# Tuning a Minibinder Against a DUF2188 Domain Protein

The target is a DUF2188 domain-containing protein from an unclassified member of the Caudoviricetes, and the sequence used here may be a single domain of it.

Target sequence: MEHLYISMTPKQQWNVMRHDHDINPVTSKPEVVAQCVCTTSQPLSDEALQELRQKYNDPDMWVVTETVYQ

Starting binder, 90 residues: SEERRRLVRRIAAAQERAFENTIKPLARRLGMTPEDAYRASRGMLRRVIREFAEQYGLSLDEQIEIREILKHIYFKASPRFRRFLQELEQ

Here is the predicted structure of the unmutated complex.
Amino acid sequence: MEHLYISMTPKQQWNVMRHDHDINPVTSKPEVVAQCVCTTSQPLSDEALQELRQKYNDPDMWVVTETVYQ
Amino acid sequence: SEERRRLVRRIAAAQERAFENTIKPLARRLGMTPEDAYRASRGMLRRVIREFAEQYGLSLDEQIEIREILKHIYFKASPRFRRFLQELEQ
Repeated sequence: MEHLYISMTPKQQWNVMRHDHDINPVTSKPEVVAQCVCTTSQPLSDEALQELRQKYNDPDMWVVTETVYQ
Repeated sequence: SEERRRLVRRIAAAQERAFENTIKPLARRLGMTPEDAYRASRGMLRRVIREFAEQYGLSLDEQIEIREILKHIYFKASPRFRRFLQELEQ
């Protein structure tokens, strides 16, 4: 039995962002970049975000919603 | 734990395959600068970790920890990656 369904279903992701402080390997200089450090498929509560901020000592972590197609 | 270390090694291997099969050819074909190739490699690592997080049900803390480990291994400690960036300088 052949099954030819092609499904592109939009799904939301919640990307946790922080400013990443690191040495750029090309320039050998410090850089600061906005970087996604983790992702969840369910909305991130304010409490969960505050827990991450406290655990990683980063009060400026923020969340960006991204739509992905599967 | 040994299970976690095995997972990190699998993710590192997937990133290395993506580097060899996608990043290098694209960088060469498009004449990318070293900066562009570095940023493309960072984007690929994000995608690879996301795929494994979905497959293995990784917690947010696990994703953060794995990202920090692989960032170090791949971008800071890898002579292969640095040599490729130098090649692009030509």

The site lies mostly on the target's strands. Cys36, Val37 and Cys38 form a largely nonpolar patch, extended by Leu52 and Tyr56 from a helix. Asp20, Asp22 and Glu31 supply negative charge, while Asn24 leads into a loop bearing Pro25 and Val26. The binder meets this surface with its second and third helices.

All structures and binding outcomes here come from computational prediction, not measurement. Each round mutates the template, meaning the best binder so far, and is judged against it.

## Round 1: Tyr38 to Gln

Tyr38, in binder helix 2, rests against target Asn24, Pro25 and Val26 and hydrogen bonds to Glu31. With glutamine there, the design ranks lower and is set aside. No reliable pose emerges, but glutamine probably cannot reproduce tyrosine's fit against the loop.

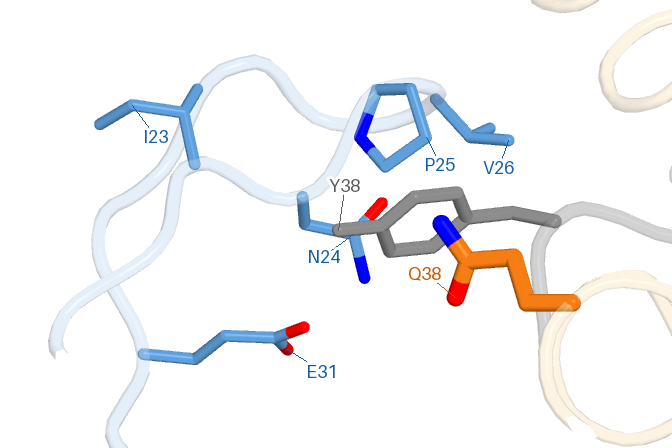
Tyr38 to Gln, with the old side chain in gray, the new one in orange, and target residues including Asn24, Pro25 and Glu31 in blue. Dashes in these pictures mark polar contacts in a single prediction; some don't hold up in repeat predictions, and the text doesn't count them.

## Round 2: Arg42 to Tyr

One helical turn along, binder Arg42 forms salt bridges with target Asp20 and Glu31 and a hydrogen bond with Gln35. The calculation disfavors tyrosine, so arginine stays. The variant's placement is uncertain, although losing a positive charge beside acidic residues is a plausible cost.

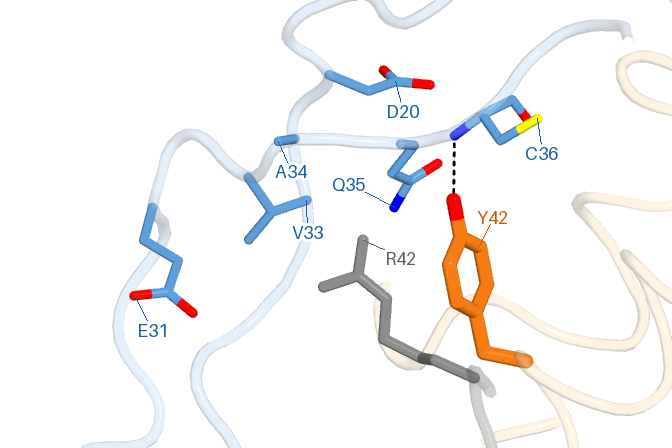
Arg42 to Tyr, shown with target Asp20, Glu31 and Gln35.

## Round 3: Glu35 to Asp

Glu35 in binder helix 2 hydrogen bonds to target Asn24, and aspartate offers the same charge on a shorter side chain. This variant ranks far higher and becomes the template.

Asp35 keeps the bond, and binder Glu54 gains one to target Gln13. Meanwhile, binder Tyr38 loses target Val26 and Glu31, and binder Arg42 loses its bond to target Gln35. A shorter side chain may hold its partner with less loss of freedom, but the contacts do not explain so large a gain.

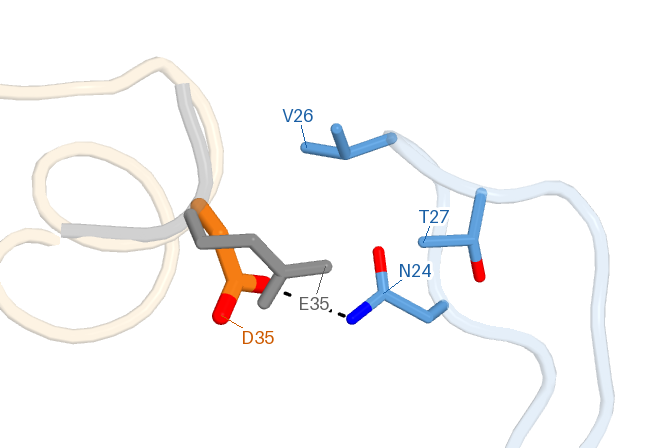
Glu35 to Asp, beside target Asn24, Val26 and Thr27.

## Round 4: Arg67 to Lys and Lys71 to His

In binder helix 3, Arg67 pairs with target Asp20, hydrogen bonds to the Cys36 backbone and lies against Val37. Binder Lys71 bridges target Asp20 and Asp22. Together the mutations rank far worse, and neither is kept.

The complex cannot be modelled with confidence. Lysine lacks arginine's branched hydrogen-bonding group, and histidine is mostly uncharged at neutral pH, so either change could be responsible.

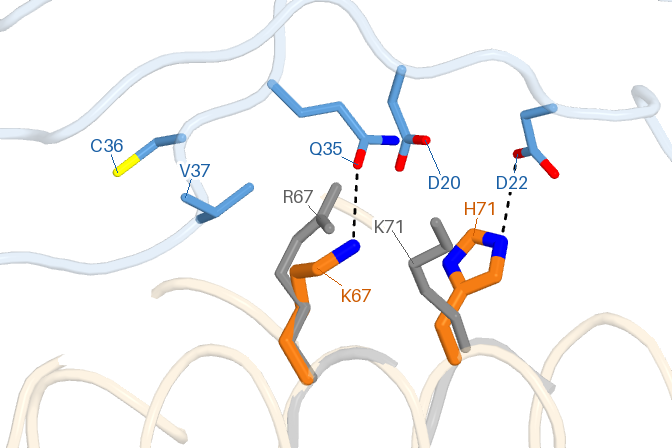
Arg67 to Lys and Lys71 to His, with target Asp20, Asp22, Cys36 and Val37.

## Round 5: Arg46 to Glu and Leu60 to Val

Arg46 in binder helix 2 touches target Cys36 and forms a salt bridge with Glu66. Leu60 in binder helix 3 sits against target Cys38 and Thr40. The pair is strongly disfavored, and the template stands.

Glu46 still touches target Cys36 but loses the salt bridge, while Val60 contacts target Cys38 and Leu52. Among other shifts, target Arg18 now pairs with binder Glu68 but lies near the like-charged binder Lys71. The charge reversal may hurt, as may valine's smaller size and poorer suitability for helices; their effects cannot be separated.

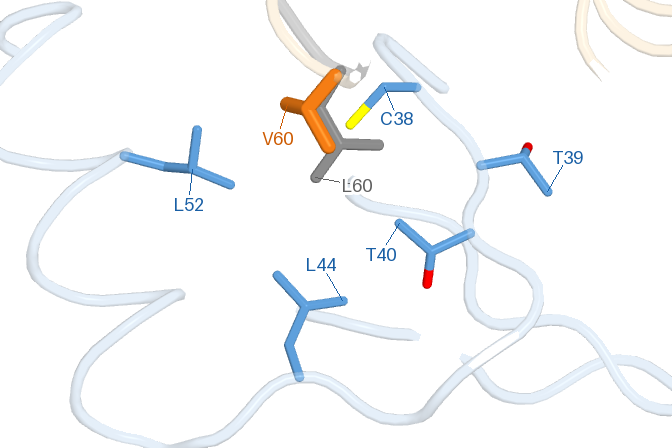
Leu60 to Val, with target Cys38, Thr40 and Leu52.

## Round 6: Arg39 to Tyr

In the current template, Arg39 of helix 2 forms a salt bridge with target Glu31. Tyrosine ranks much lower and is not carried forward. With no dependable pose to inspect, the missing charge and the bulk of the ring both remain possible causes.

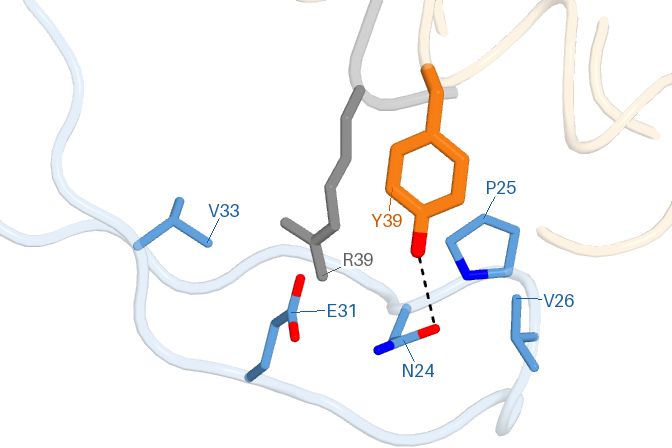
Arg39 to Tyr, shown with target Asn24, Glu31 and Val33.

## Round 7: Tyr38 to Asp

Binder Tyr38 now leans on target Asn24 and Pro25. Replacing it with aspartate is heavily disfavored, so tyrosine remains. The binder's position is unresolved, but aspartate presumably covers less of the loop, and it brings negative charge toward an already acidic site.

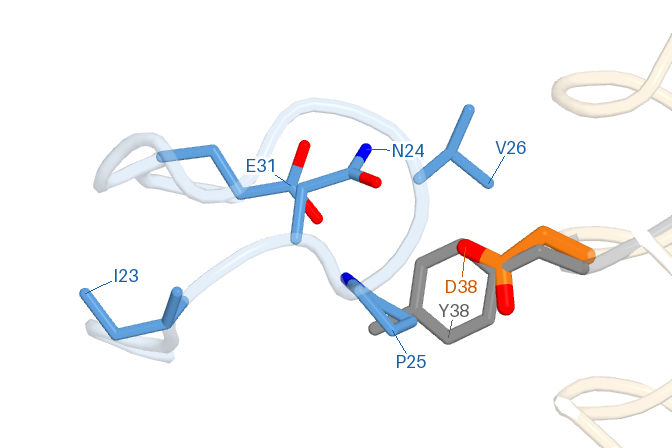
Tyr38 to Asp, overlaid on the template's pose, with target Asn24, Pro25 and Glu31.

## Round 8: Tyr38 to Phe

Phenylalanine retains the ring that binder Tyr38 sets against target Asn24 and Pro25, removing only the hydroxyl. The design ranks far worse and is dropped.

It yields no trustworthy pose. An aromatic ring alone is evidently insufficient, which suggests a role for the hydroxyl. The template shows no hydrogen bond from that group to the target, however, so its contacts leave the penalty unexplained.

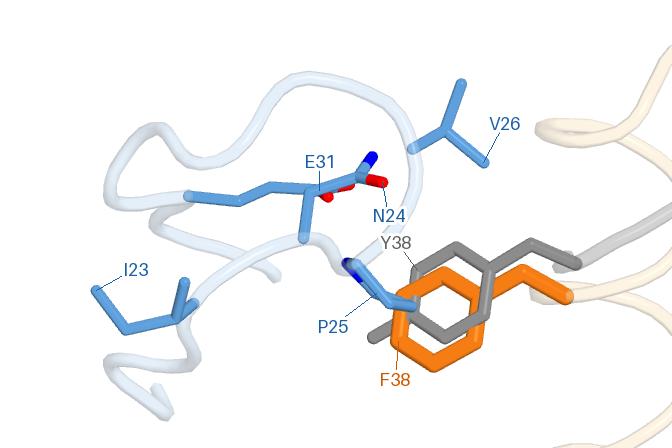
Tyr38 to Phe, with target Asn24, Pro25 and Val26.

## Round 9: Arg46 to Met and Arg50 to Ser

Both of these helix 2 arginines form salt bridges with target Glu66. Binder Arg46 also touches target Cys36, and binder Arg50 hydrogen bonds to target Gln13. The calculation favors the double mutant, which becomes the template.

Met46 spreads across target Cys36, Val37 and Cys38. Ser50 only grazes target Gln13 and Thr39, and binder Glu54 loses its bond to Gln13. Methionine's flexible, nonpolar side chain may suit this patch well enough to outweigh the lost salt bridges, though neither mutation is tested alone.

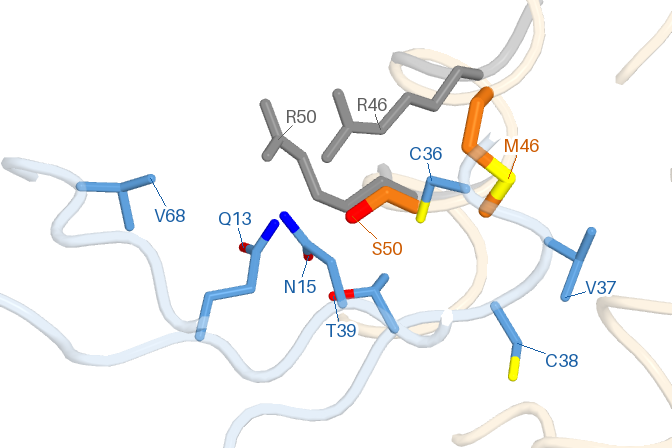
Arg46 to Met and Arg50 to Ser, with target Gln13 and Cys36 through Thr39.

## Round 10: Pro34 to Gly

Pro34 in binder helix 2 rests on target Val26. With glycine the ranking is essentially unchanged, and the template keeps proline. Gly34 hardly reaches Val26, but binder Leu85 and Glu89 now contact that target residue, perhaps making up the difference.

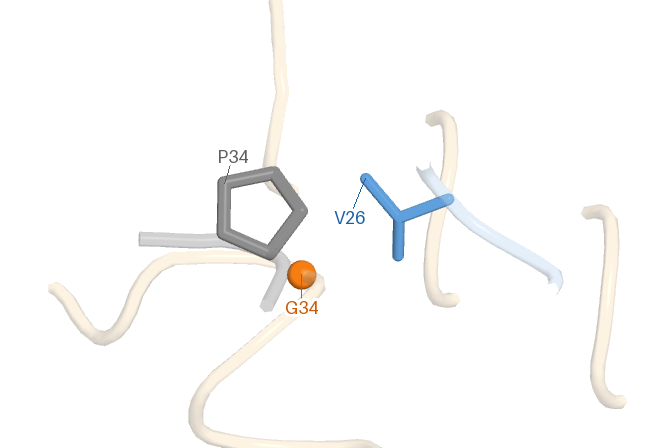
Pro34 to Gly, next to target Val26.

## Round 11: Asp35 to Glu and Arg39 to Tyr

Binder Asp35 hydrogen bonds to target Asn24, whereas binder Arg39 has no consistent target partner in this template. The combination ranks much lower and is discarded.

Glu35 only brushes target Asn24 and Val26. Tyr39 hydrogen bonds to target Glu31, and binder Arg42 gains a salt bridge with target Asp20. Round 6 makes Tyr39 a suspect, but the bond lost at position 35 may also contribute.

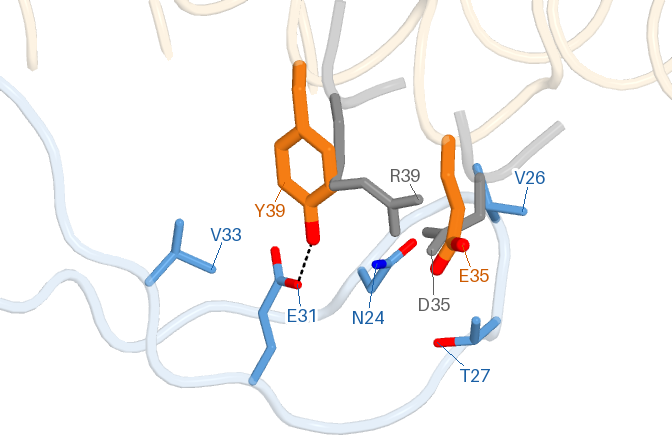
Asp35 to Glu and Arg39 to Tyr, with target Asn24, Val26 and Glu31.

## Round 12: Tyr38 to Lys

This mutation puts a flexible, positive side chain where binder Tyr38 meets target Asn24 and Pro25. Lysine is strongly disfavored, leaving the template as it is. No convincing arrangement is predicted. A charge complementary to the acidic site apparently cannot replace tyrosine's particular shape and polarity.

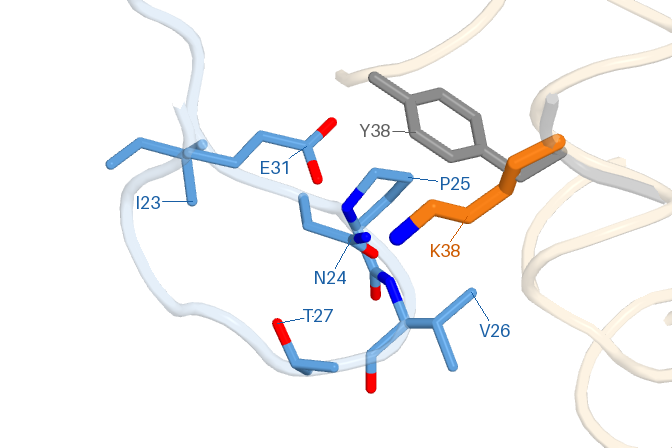
Tyr38 to Lys, superimposed on the template's pose, with target Asn24, Pro25 and Glu31.

## Round 13: Pro34 to Gly and Asp35 to Glu

Binder Pro34 contacts target Val26, and its neighbor Asp35 bonds to target Asn24. Changing both gives a design about level with the template, which is retained.

Glu35 holds the Asn24 bond and also lies against target Val26. As in round 10, Gly34 makes little contact, while binder Leu85 and Glu89 reach that valine. The advantage of aspartate in round 3 therefore seems to depend on context; glycine may give the longer glutamate room to settle.

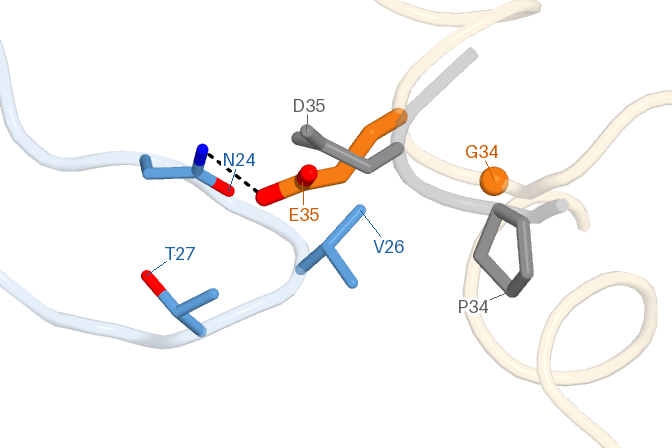
Pro34 to Gly and Asp35 to Glu, with target Asn24, Val26 and Thr27.

## Round 14: Arg42 to Val

Here binder Arg42 pairs with target Glu31 and lies along Val33 and Gln35. Valine ranks far lower and is not adopted. Its pose is too uncertain to interpret, but together with round 2, the result suggests that this position needs both reach and positive charge.

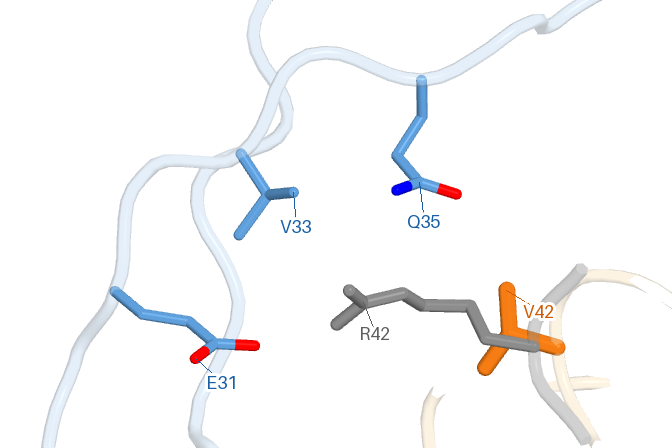
Arg42 to Val, placed on the template's pose, with target Glu31, Val33 and Gln35.

## Round 15: Arg67 to Tyr and Lys71 to Trp

Aromatic residues replace binder Arg67, which engages target Asp20, Val37 and the Cys36 backbone, and binder Lys71, which pairs with target Asp20 and Asp22. The variant ranks much worse, so both basic residues stay.

The calculation finds no clear docking position. Neutral rings cannot form salt bridges and may crowd the interface. As in round 4, the target's aspartates appear to prefer the original pair.

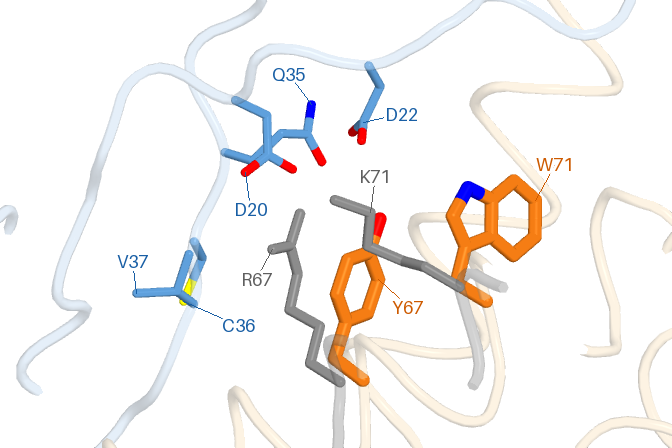
Arg67 to Tyr and Lys71 to Trp, overlaid on the template's pose, with target Asp20, Asp22 and Cys36.

## Round 16: Tyr74 to Phe

Tyr74 in binder helix 3 makes no persistent contact with the target. Removing its hydroxyl gives a design that ranks higher and becomes the template.

Phe74 likewise has no regular target partner, although binder Ser50 gains a hydrogen bond to target Thr39. The benefit may be indirect, perhaps through the binder's own packing, but the contacts do not establish a cause.

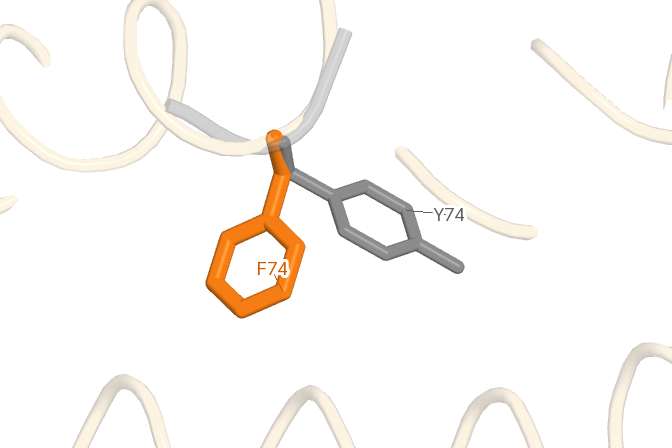
Tyr74 to Phe, with no target residue near enough to be shown.

## The final design

The best design overall comes from round 16 and ranks far higher than the start. It carries Glu35 to Asp, Arg46 to Met, Arg50 to Ser and Tyr74 to Phe, and its interface is predicted with confidence.

Final sequence: SEERRRLVRRIAAAQERAFENTIKPLARRLGMTPDDAYRASRGMLMRVISEFAEQYGLSLDEQIEIREILKHIFFKASPRFRRFLQELEQ

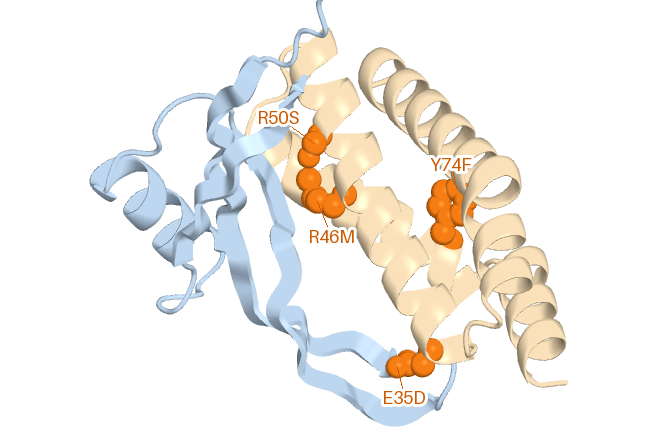
The final complex, with the target in pale blue, the binder in pale orange, and side chains that differ from the start as orange spheres.

## What this target wants from a binder

The predictions favor long, positive side chains facing the target's acids: binder Arg39 and Arg42 toward target Glu31, and binder Arg67 and Lys71 toward the target's Asp20 and Asp22 patch. Against target Asn24 and Pro25, they favor tyrosine at binder position 38 over every alternative tried. Position 35 does best with a hydrogen bond to target Asn24, supplied by aspartate or, with glycine at position 34, about equally by glutamate.

Over target Cys36 to Cys38, the favored design has nonpolar Met46, introduced together with the small, polar Ser50. Binder Leu60 and Ile64 extend this packing toward the target's helix. Binder Asp61 engages target Lys55 and Tyr56, and binder Gln63 bonds to the backbone of target Thr39, although positions 61, 63 and 64 are untested. Outside the direct contacts, phenylalanine is preferred to tyrosine at binder position 74.

The predictions argue against replacing binder Tyr38, even with phenylalanine, putting tyrosine at 39, putting tyrosine or valine at 42, exchanging Arg67 and Lys71 together, or combining Glu46 with Val60.